# Reading a nanobody interface, variant by variant

The target is a KTSC domain-containing protein from Bacillota.

Target sequence: MNPVRSSHLKAVGYDEESRTMRVEFHNGIYLYFDVPRTVYEGLLRAPSKGRFHAARIKYKYRYQKDTEVYSLIS

Starting nanobody, numbered sequentially along the chain: QVQLAESGGGLVQPGGSLRLSCSASGGINRFPITGWYRQAPGKQRELVASILSFGDPITNYADSVKGRFTISRDNVEKRVYLEMNNLKPEDTAVYYCNAQYSSDNYWGQGTQVTVSS

Here is the predicted structure of the unmutated complex.
Amino acid sequence: MNPVRSSHLKAVGYDEESRTMRVEFHNGIYLYFDVPRTVYEGLLRAPSKGRFHAARIKYKYRYQKDTEVYSLIS
Amino acid sequence: QVQLAESGGGLVQPGGSLRLSCSASGGINRFPITGWYRQAPGKQRELVASILSFGDPITNYADSVKGRFTISRDNVEKRVYLEMNNLKPEDTAVYYCNAQYSSDNYWGQGTQVTVSS
């Protein structure tokens, strides 16, 4: 996980083996799936990580809020 | 396609210990979220323990097993473990390995754990 300077994002991380990006917001943790490494690197380099997330990530990749992993099974 | 395999179940006396192991075809490291569920006869399947293996791992346990069970994941051996200590008759169930990716769930066939004198 890499801490970031942003009003909305606390940290970001990426796992190559699962192609999963983890984004820690101040209000929760989200996993984004099937994310190319280049998108993760683009987020790290973005001048506004919140705007990059909103424009390039939020509605493009399937995601799961961390707490939802425990609520529904099957 | 994805196949999970559990091992380590069996018959044990109350107070005993067992260690469950789970592997996945293609490697468990493909799944950031893995865990153990159990189902006793006539009951619904329930979460026992889960682990999010991404950076610093985040674990979650059912209240009934806290302090007795430990979930862990070995990324070199590519296995998920459930260490079960101080076993009680109410822990008797079929234990299932679970892996999650993008809200999809993958399940093993289960391994029976029986705690009886």

All structures and binding changes here are computational predictions, not experimental observations.

## 1. S50D and I58F

In the binder's CDR2, S50 rests against target Y70, while I58 only grazes target R22, I29, D66 and Y70. Would you expect S50D with I58F to destabilise the complex?

Result: Yes, the predicted loss is large, and the starting design remains the current lead. No reliable bound arrangement emerges. Burying a charge beside Y70 or crowding the surface with a larger ring could each be responsible.

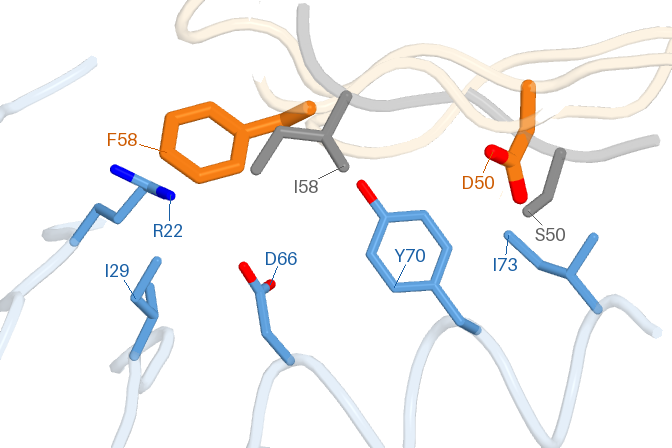
S50D and I58F near target R22, D66 and Y70, with old side chains gray, new ones orange and target residues blue. Dashes in these pictures mark polar contacts in a single prediction; the text follows the consensus of the predictions, so the two can differ.

## 2. F31S and F54K

Binder F31, in CDR1, brushes target S18. F54, in CDR2, lies against target M1, G13, Y14, D15, T20, M21 and R22, and its backbone hydrogen-bonds to R22. Does F31S with F54K help or hurt?

Result: It hurts badly in the prediction, leaving no dependable placement. F54K is the likelier cause, since it replaces a well-surrounded ring with a flexible, charged chain.

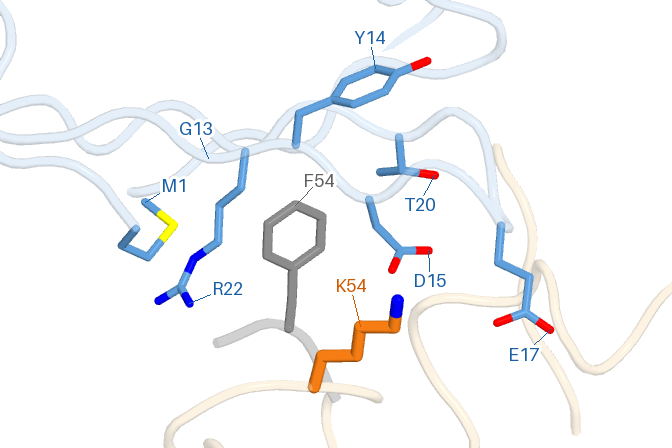
F54K, overlaid on the earlier design's pose, near target Y14, D15, T20 and R22.

## 3. Y101K, S102Y and S103Y

In CDR3, Y101 touches target S18 and F33 and hydrogen-bonds to the backbone of S18, R19 and D34. S102 touches target F33 and hydrogen-bonds to R62, while S103 skims R62 and Q64. With Y101K, S102Y and S103Y, does the binder become less sticky?

Result: No, it is predicted to be stickier, and this variant becomes the current lead. K101 keeps target F33 and forms a salt bridge with D34. Y102 lies against target F33, R62 and Y63, with a backbone hydrogen bond to Q64. Y103 meets target Q64 and L72 and hydrogen-bonds to E68. The charge pair and broader coverage plausibly outweigh some lost CDR2 contacts.

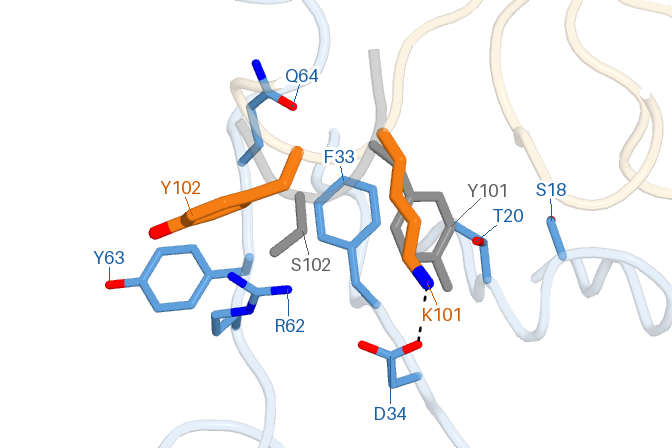
Y101K and S102Y near target F33, D34, R62, Y63 and Q64.

## 4. N29H, Q100R and Y102S

Binder N29, in CDR1, touches target E17 and shares a backbone hydrogen bond with S18. Q100, in CDR3, leans on target I73, and Y102 covers target F33, R62 and Y63. Should the combination of N29H, Q100R and Y102S be avoided?

Result: Yes, predicted binding drops sharply, and the binder finds no clear position. Losing the ring at 102 and bringing a charge toward hydrophobic target I73 are both plausible causes.

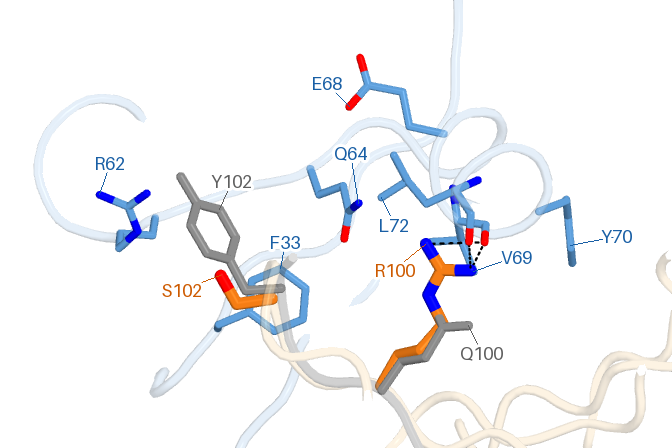
Q100R and Y102S near target F33, R62, Q64 and V69.

## 5. F31W, F54L and G55P

Binder F31 brushes target S18, F54 fills the site around target Y14 and R22, and G55 grazes target M1 and Y14. Which binds more strongly, the current lead or the variant with F31W, F54L and G55P?

Result: Neither; they are predicted to be about equivalent, so the current lead stays. W31 and P55 remain peripheral, and L54 keeps target G13, Y14 and R22. Binder N29 and S53 gain hydrogen bonds to target E17 and D15, perhaps offsetting the smaller footprint and a lost salt bridge from framework R73 to target D15.

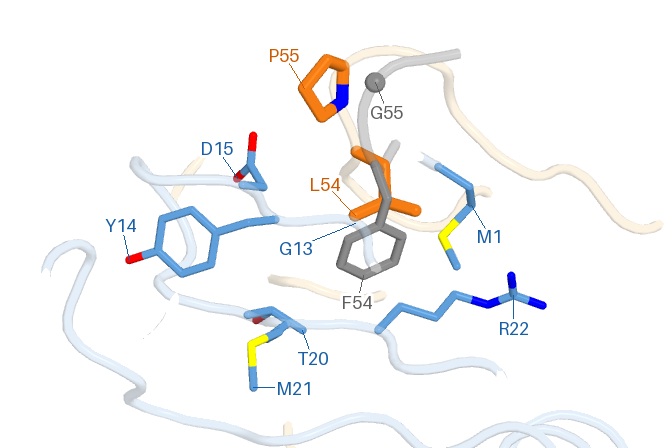
F54L and G55P near target G13, Y14, D15 and R22.

## 6. F31P, P32T and S50N

In CDR1, P32 nestles against target S18, T20 and F33. Binder F31 and S50 only skim target S18 and Y70, respectively. Would you expect F31P, P32T and S50N to destabilise the complex?

Result: Yes, severely, according to the prediction, which yields no trustworthy complex. Proline restricts the backbone, so shifting it by one position may reshape CDR1, though S50N could also contribute.

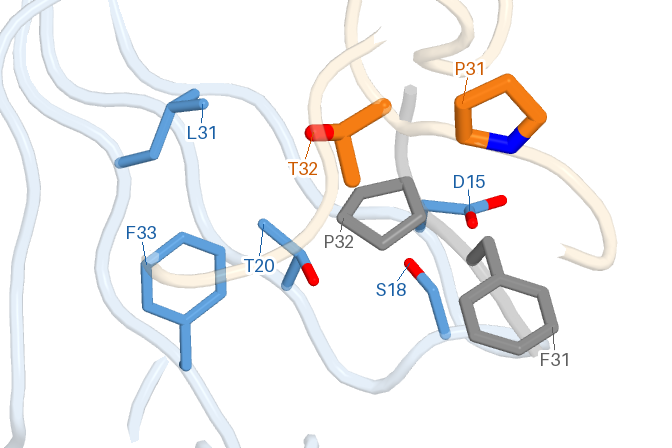
F31P and P32T near target S18, T20 and F33.

## 7. F31V and D56S

Binder F31 and CDR2 residue D56 sit at the rim, lightly touching target S18 and M1, respectively. Does F31V with D56S help or hurt?

Result: It hurts predicted binding. V31 still brushes target S18, and S56 makes no lasting contact. The salt bridge from binder R73 to target D15 disappears, but it also did in the neutral variant 5, so the contacts offer no clear explanation.

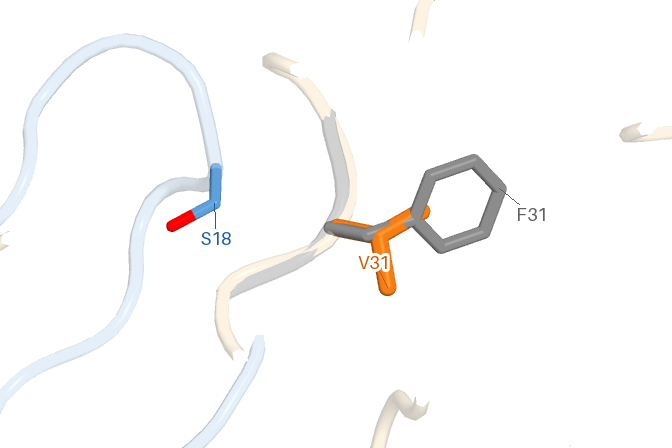
F31V beside target S18.

## 8. I33F and Y102S

Binder I33, in CDR1, fits against target L31 and V69, while Y102 spans target F33, R62 and Y63. With I33F and Y102S, does the binder become less sticky?

Result: Yes, far less sticky in the prediction, with no convincing binding geometry. Phenylalanine may be too bulky at 33, while serine probably leaves a gap at 102.

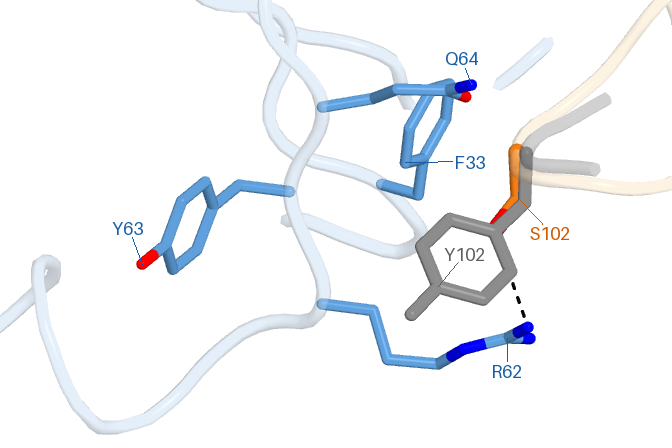
Y102S near target F33, R62, Y63 and Q64.

## 9. S53R, F54T and Y102M

In CDR2, S53 grazes target D15 and F54 occupies the site around target Y14 and R22. Y102 covers target F33 and R62. Should S53R, F54T and Y102M together be avoided?

Result: Yes, modelled binding falls steeply, and no reliable pose appears. Arginine could in principle pair with target D15, but removing two well-packed rings probably costs more than that could repay.

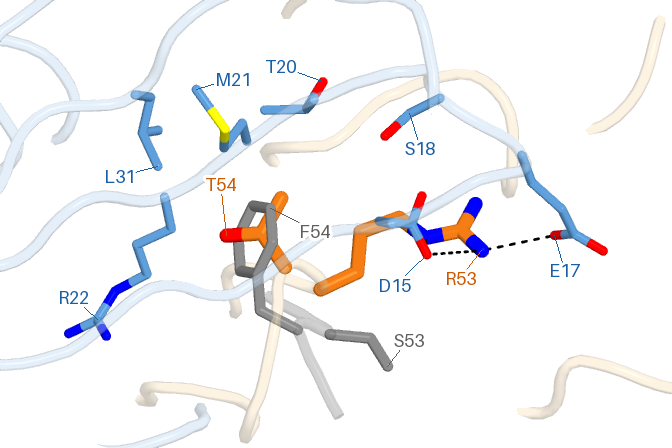
S53R and F54T near target D15, T20 and R22.

## 10. P32Q and Y102L

Binder P32 touches target S18, T20 and F33, and Y102 also meets target F33, along with R62 and Y63. How does P32Q with Y102L rank against the current lead?

Result: The current lead is predicted to bind much more strongly; the variant has no clear placement. Glutamine lacks proline's compact rigidity and leucine lacks tyrosine's flat face, so both contacts with target F33 may suffer.

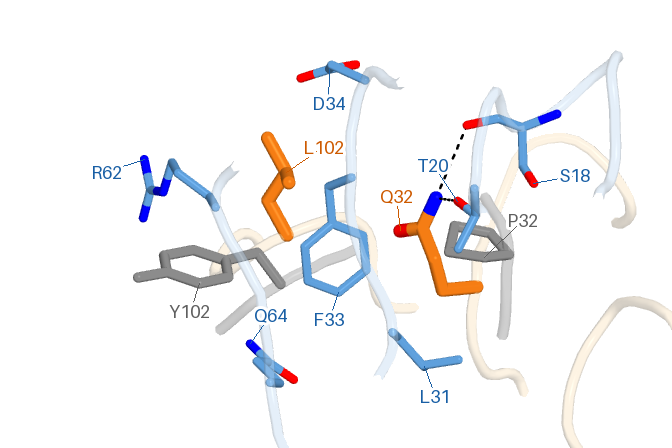
P32Q and Y102L near target S18, T20, F33 and R62.

## 11. I33L and Y102G

Binder I33 sits on target L31 and V69, and Y102 on target F33, R62 and Y63. Would you expect I33L with Y102G to destabilise the complex?

Result: Yes, the computed loss is large, with no credible bound structure. I33L is chemically conservative, so suspicion falls on Y102G, which removes the side chain and may loosen CDR3.

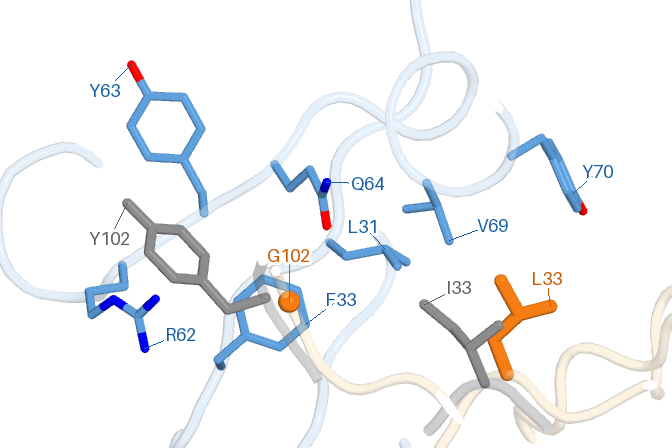
I33L and Y102G near target L31, F33, R62 and V69.

## 12. Y102S and Y103S

Binder Y102 and Y103 together cover target F33, R62, Y63, Q64 and L72, and Y103 hydrogen-bonds to E68. Does Y102S with Y103S help or hurt?

Result: It hurts greatly, and the predicted pose becomes unreliable. Only K101 remains from variant 3, which suggests that the lysine cannot deliver that gain without the tyrosines.

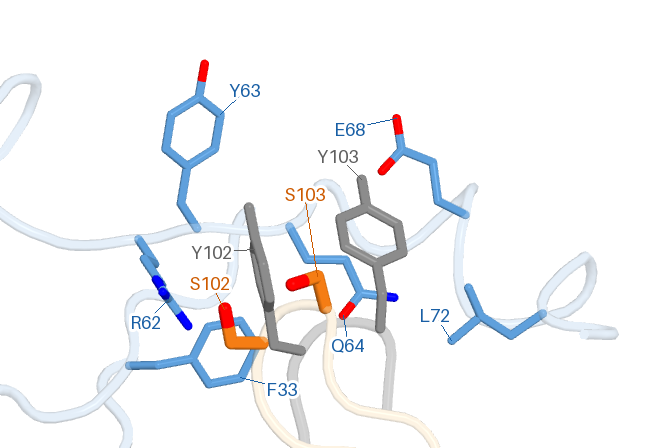
Y102S and Y103S near target F33, R62, E68 and L72.

## 13. Y103H and N105D

Binder Y103 contacts target Q64, E68 and L72, while N105, also in CDR3, skims L72. With Y103H and N105D, does the binder become less sticky?

Result: Yes, it is predicted to be less sticky. H103 touches and hydrogen-bonds to target Q64 but loses E68 and L72, and D105 has no stable contact. Histidine's shorter reach, or the added negative charge, may explain the decline.

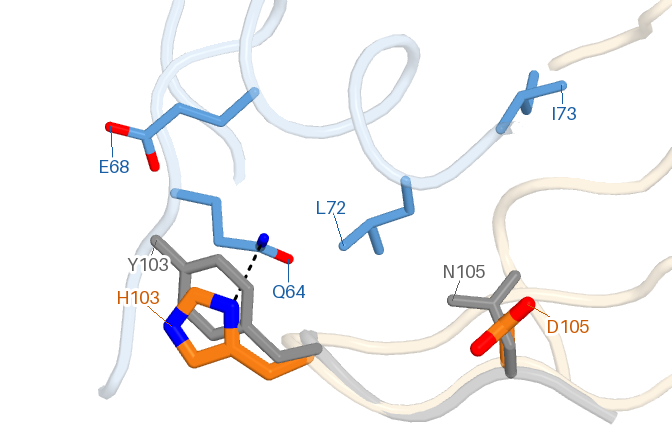
Y103H and N105D near target Q64, E68 and L72.

## 14. Y102N and N105D

Binder Y102 lies on target F33, R62 and Y63, with a backbone hydrogen bond to Q64, and N105 skims target L72. Should Y102N with N105D be avoided?

Result: Yes, predicted binding drops a long way. N102 keeps target F33 and R62 but loses Y63 and the Q64 bond, and D105 again sits idle. Variant 13 shared N105D and fell less, suggesting that position 102 tolerates asparagine worse than 103 tolerates histidine.

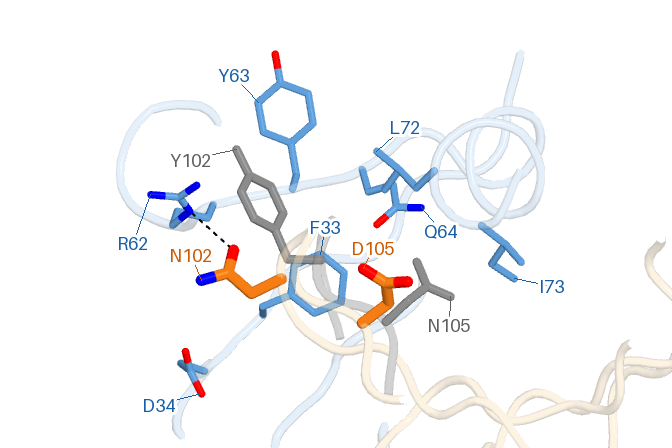
Y102N and N105D near target F33, R62, Q64 and L72.

## 15. R30P and Y102F

Binder R30, in CDR1, grazes target E17 and S18, while Y102 contacts target F33, R62, Y63 and Q64. Which binds more strongly, the current lead or the variant with R30P and Y102F?

Result: The current lead is predicted to be stronger. Both new residues keep their predecessors' contacts, though binder R73 loses its salt bridge to target D15. The cause is unclear, but the decline is milder than in earlier variants replacing Y102, consistent with a preference for an aromatic ring.

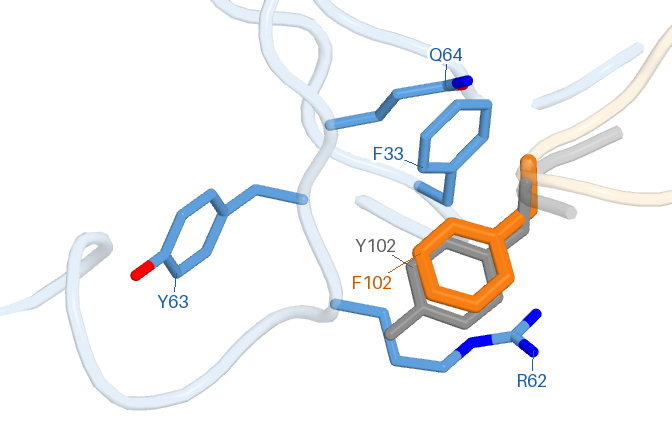
Y102F near target F33, R62, Y63 and Q64.

## 16. I33W and G55A

Binder I33 fits against target L31 and V69, and G55 brushes target M1 and Y14. Would you expect I33W with G55A to destabilise the complex?

Result: Yes, the complex is predicted to be less stable. W33 keeps target V69 and trades L31 for Y70, while A55 makes no persistent contact. Binder P32 loses target F33, and F54 loses a backbone hydrogen bond to target M1. The bulky tryptophan may nudge the loops out of position.

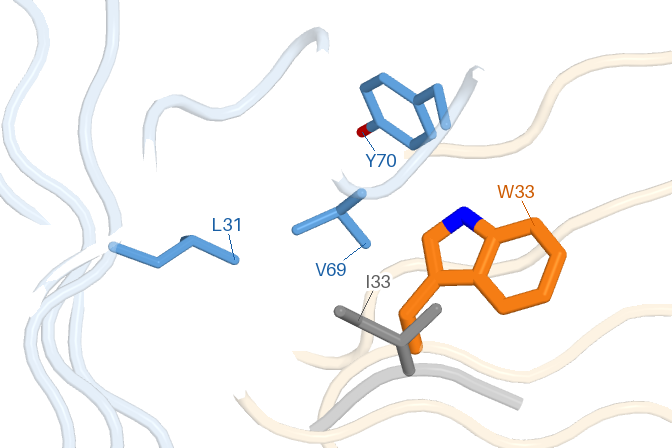
I33W near target L31, V69 and Y70.

## 17. K101R, Y102S and Y103R

Binder K101 touches target F33 and pairs with D34, while Y102 and Y103 cover the surface from target F33 to L72. Do K101R, Y102S and Y103R help or hurt?

Result: They hurt predicted binding severely. R101 preserves lysine's contacts, but S102 keeps only target F33. R103 hydrogen-bonds to target Y63 and Q64, yet brings its positive charge close to target R62. Lost packing and repulsion probably outweigh those bonds.

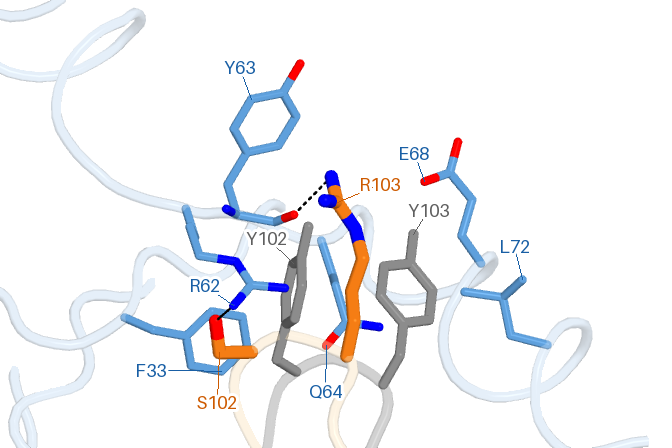
Y102S and Y103R near target F33, R62, Y63 and Q64.

## 18. L52S and Q100V

Binder L52, in CDR2, only skims target L31, D66 and Y70, and Q100 leans on target I73. With L52S and Q100V, does the binder become less sticky?

Result: No, it is predicted to be stickier, and this variant becomes the current lead. V100 keeps target I73, S52 has no regular contact, and framework N75 now reaches target E17. Binder P32 and Y102 lose target F33 and Y63, respectively. Valine may suit hydrophobic I73 better than polar glutamine, but the substitutions' contributions cannot be separated.

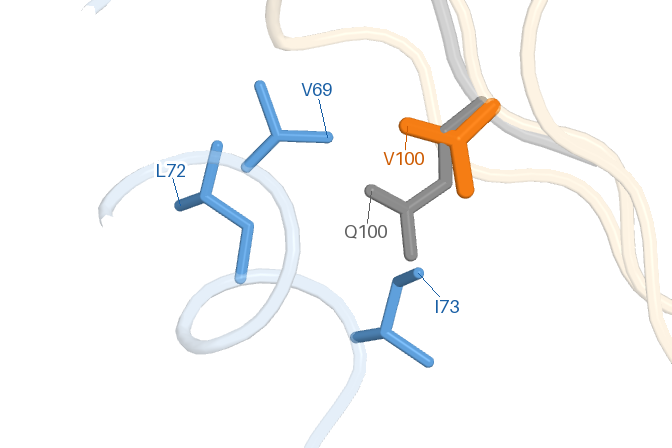
Q100V near target V69, L72 and I73.

## 19. F31Y, K101Y and Y102S

Binder F31 brushes target S18, K101 touches target F33 and pairs with D34, and Y102 lies on target F33, R62 and Q64. Should F31Y, K101Y and Y102S together be avoided?

Result: Yes, predicted binding drops heavily. Y31 stays peripheral. Y101 keeps target F33 but replaces the D34 salt bridge with hydrogen bonds, and S102 touches target F33 and bonds to R62 while losing Q64. Undoing two substitutions from variant 3 probably sacrifices both charge pairing and coverage.

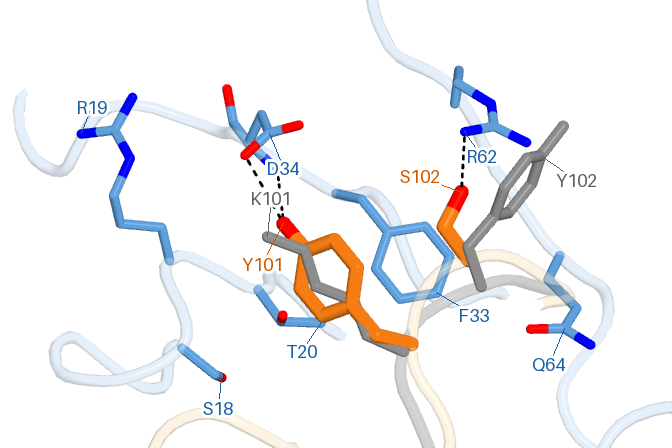
K101Y and Y102S near target F33, D34, R62 and Q64.

## What this target wants

The best design is variant 18, carrying L52S, Q100V, Y101K, S102Y and S103Y. It is predicted to bind far better than the starting nanobody, with moderate confidence in its modelled interface.

Final sequence: QVQLAESGGGLVQPGGSLRLSCSASGGINRFPITGWYRQAPGKQRELVASISSFGDPITNYADSVKGRFTISRDNVEKRVYLEMNNLKPEDTAVYYCNAVKYYDNYWGQGTQVTVSS

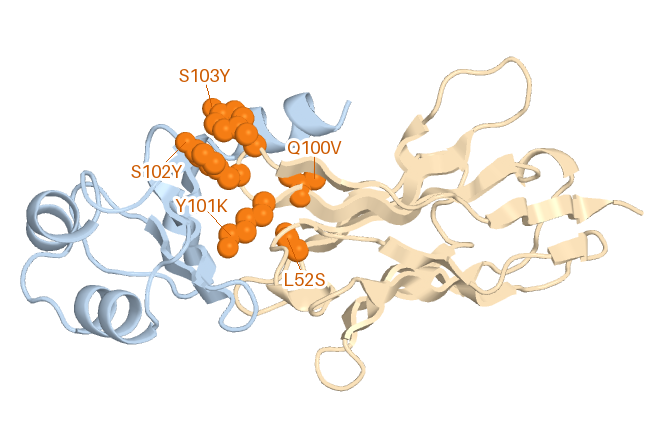
The final complex, with the target pale blue, the binder pale orange and side chains that differ from the start shown as orange spheres.

In CDR3, the predictions favor a small hydrophobic residue at 100 against target I73, a positive charge at 101 beside target D34, and tyrosines at 102 and 103. Y102 covers target F33, R62 and Q64, while Y103 reaches target L72.

Elsewhere, they favor keeping compact P32 against target S18 and T20, I33 against target V69, and a sizeable hydrophobic residue at 54, near target Y14 and R22. Phenylalanine is retained there, though leucine was tolerated in one combination. Binder N29 and N75 flank target E17, framework Y37 meets target I73, and binder R73 pairs with target D15.

The predictions disfavor non-aromatic residues at 102 most consistently. They also caution against bulky rings at 33, lysine or threonine at 54, replacing P32, and a positive charge at 103 near target R62. Every variant combined substitutions, so these preferences are inferences from patterns rather than isolated effects.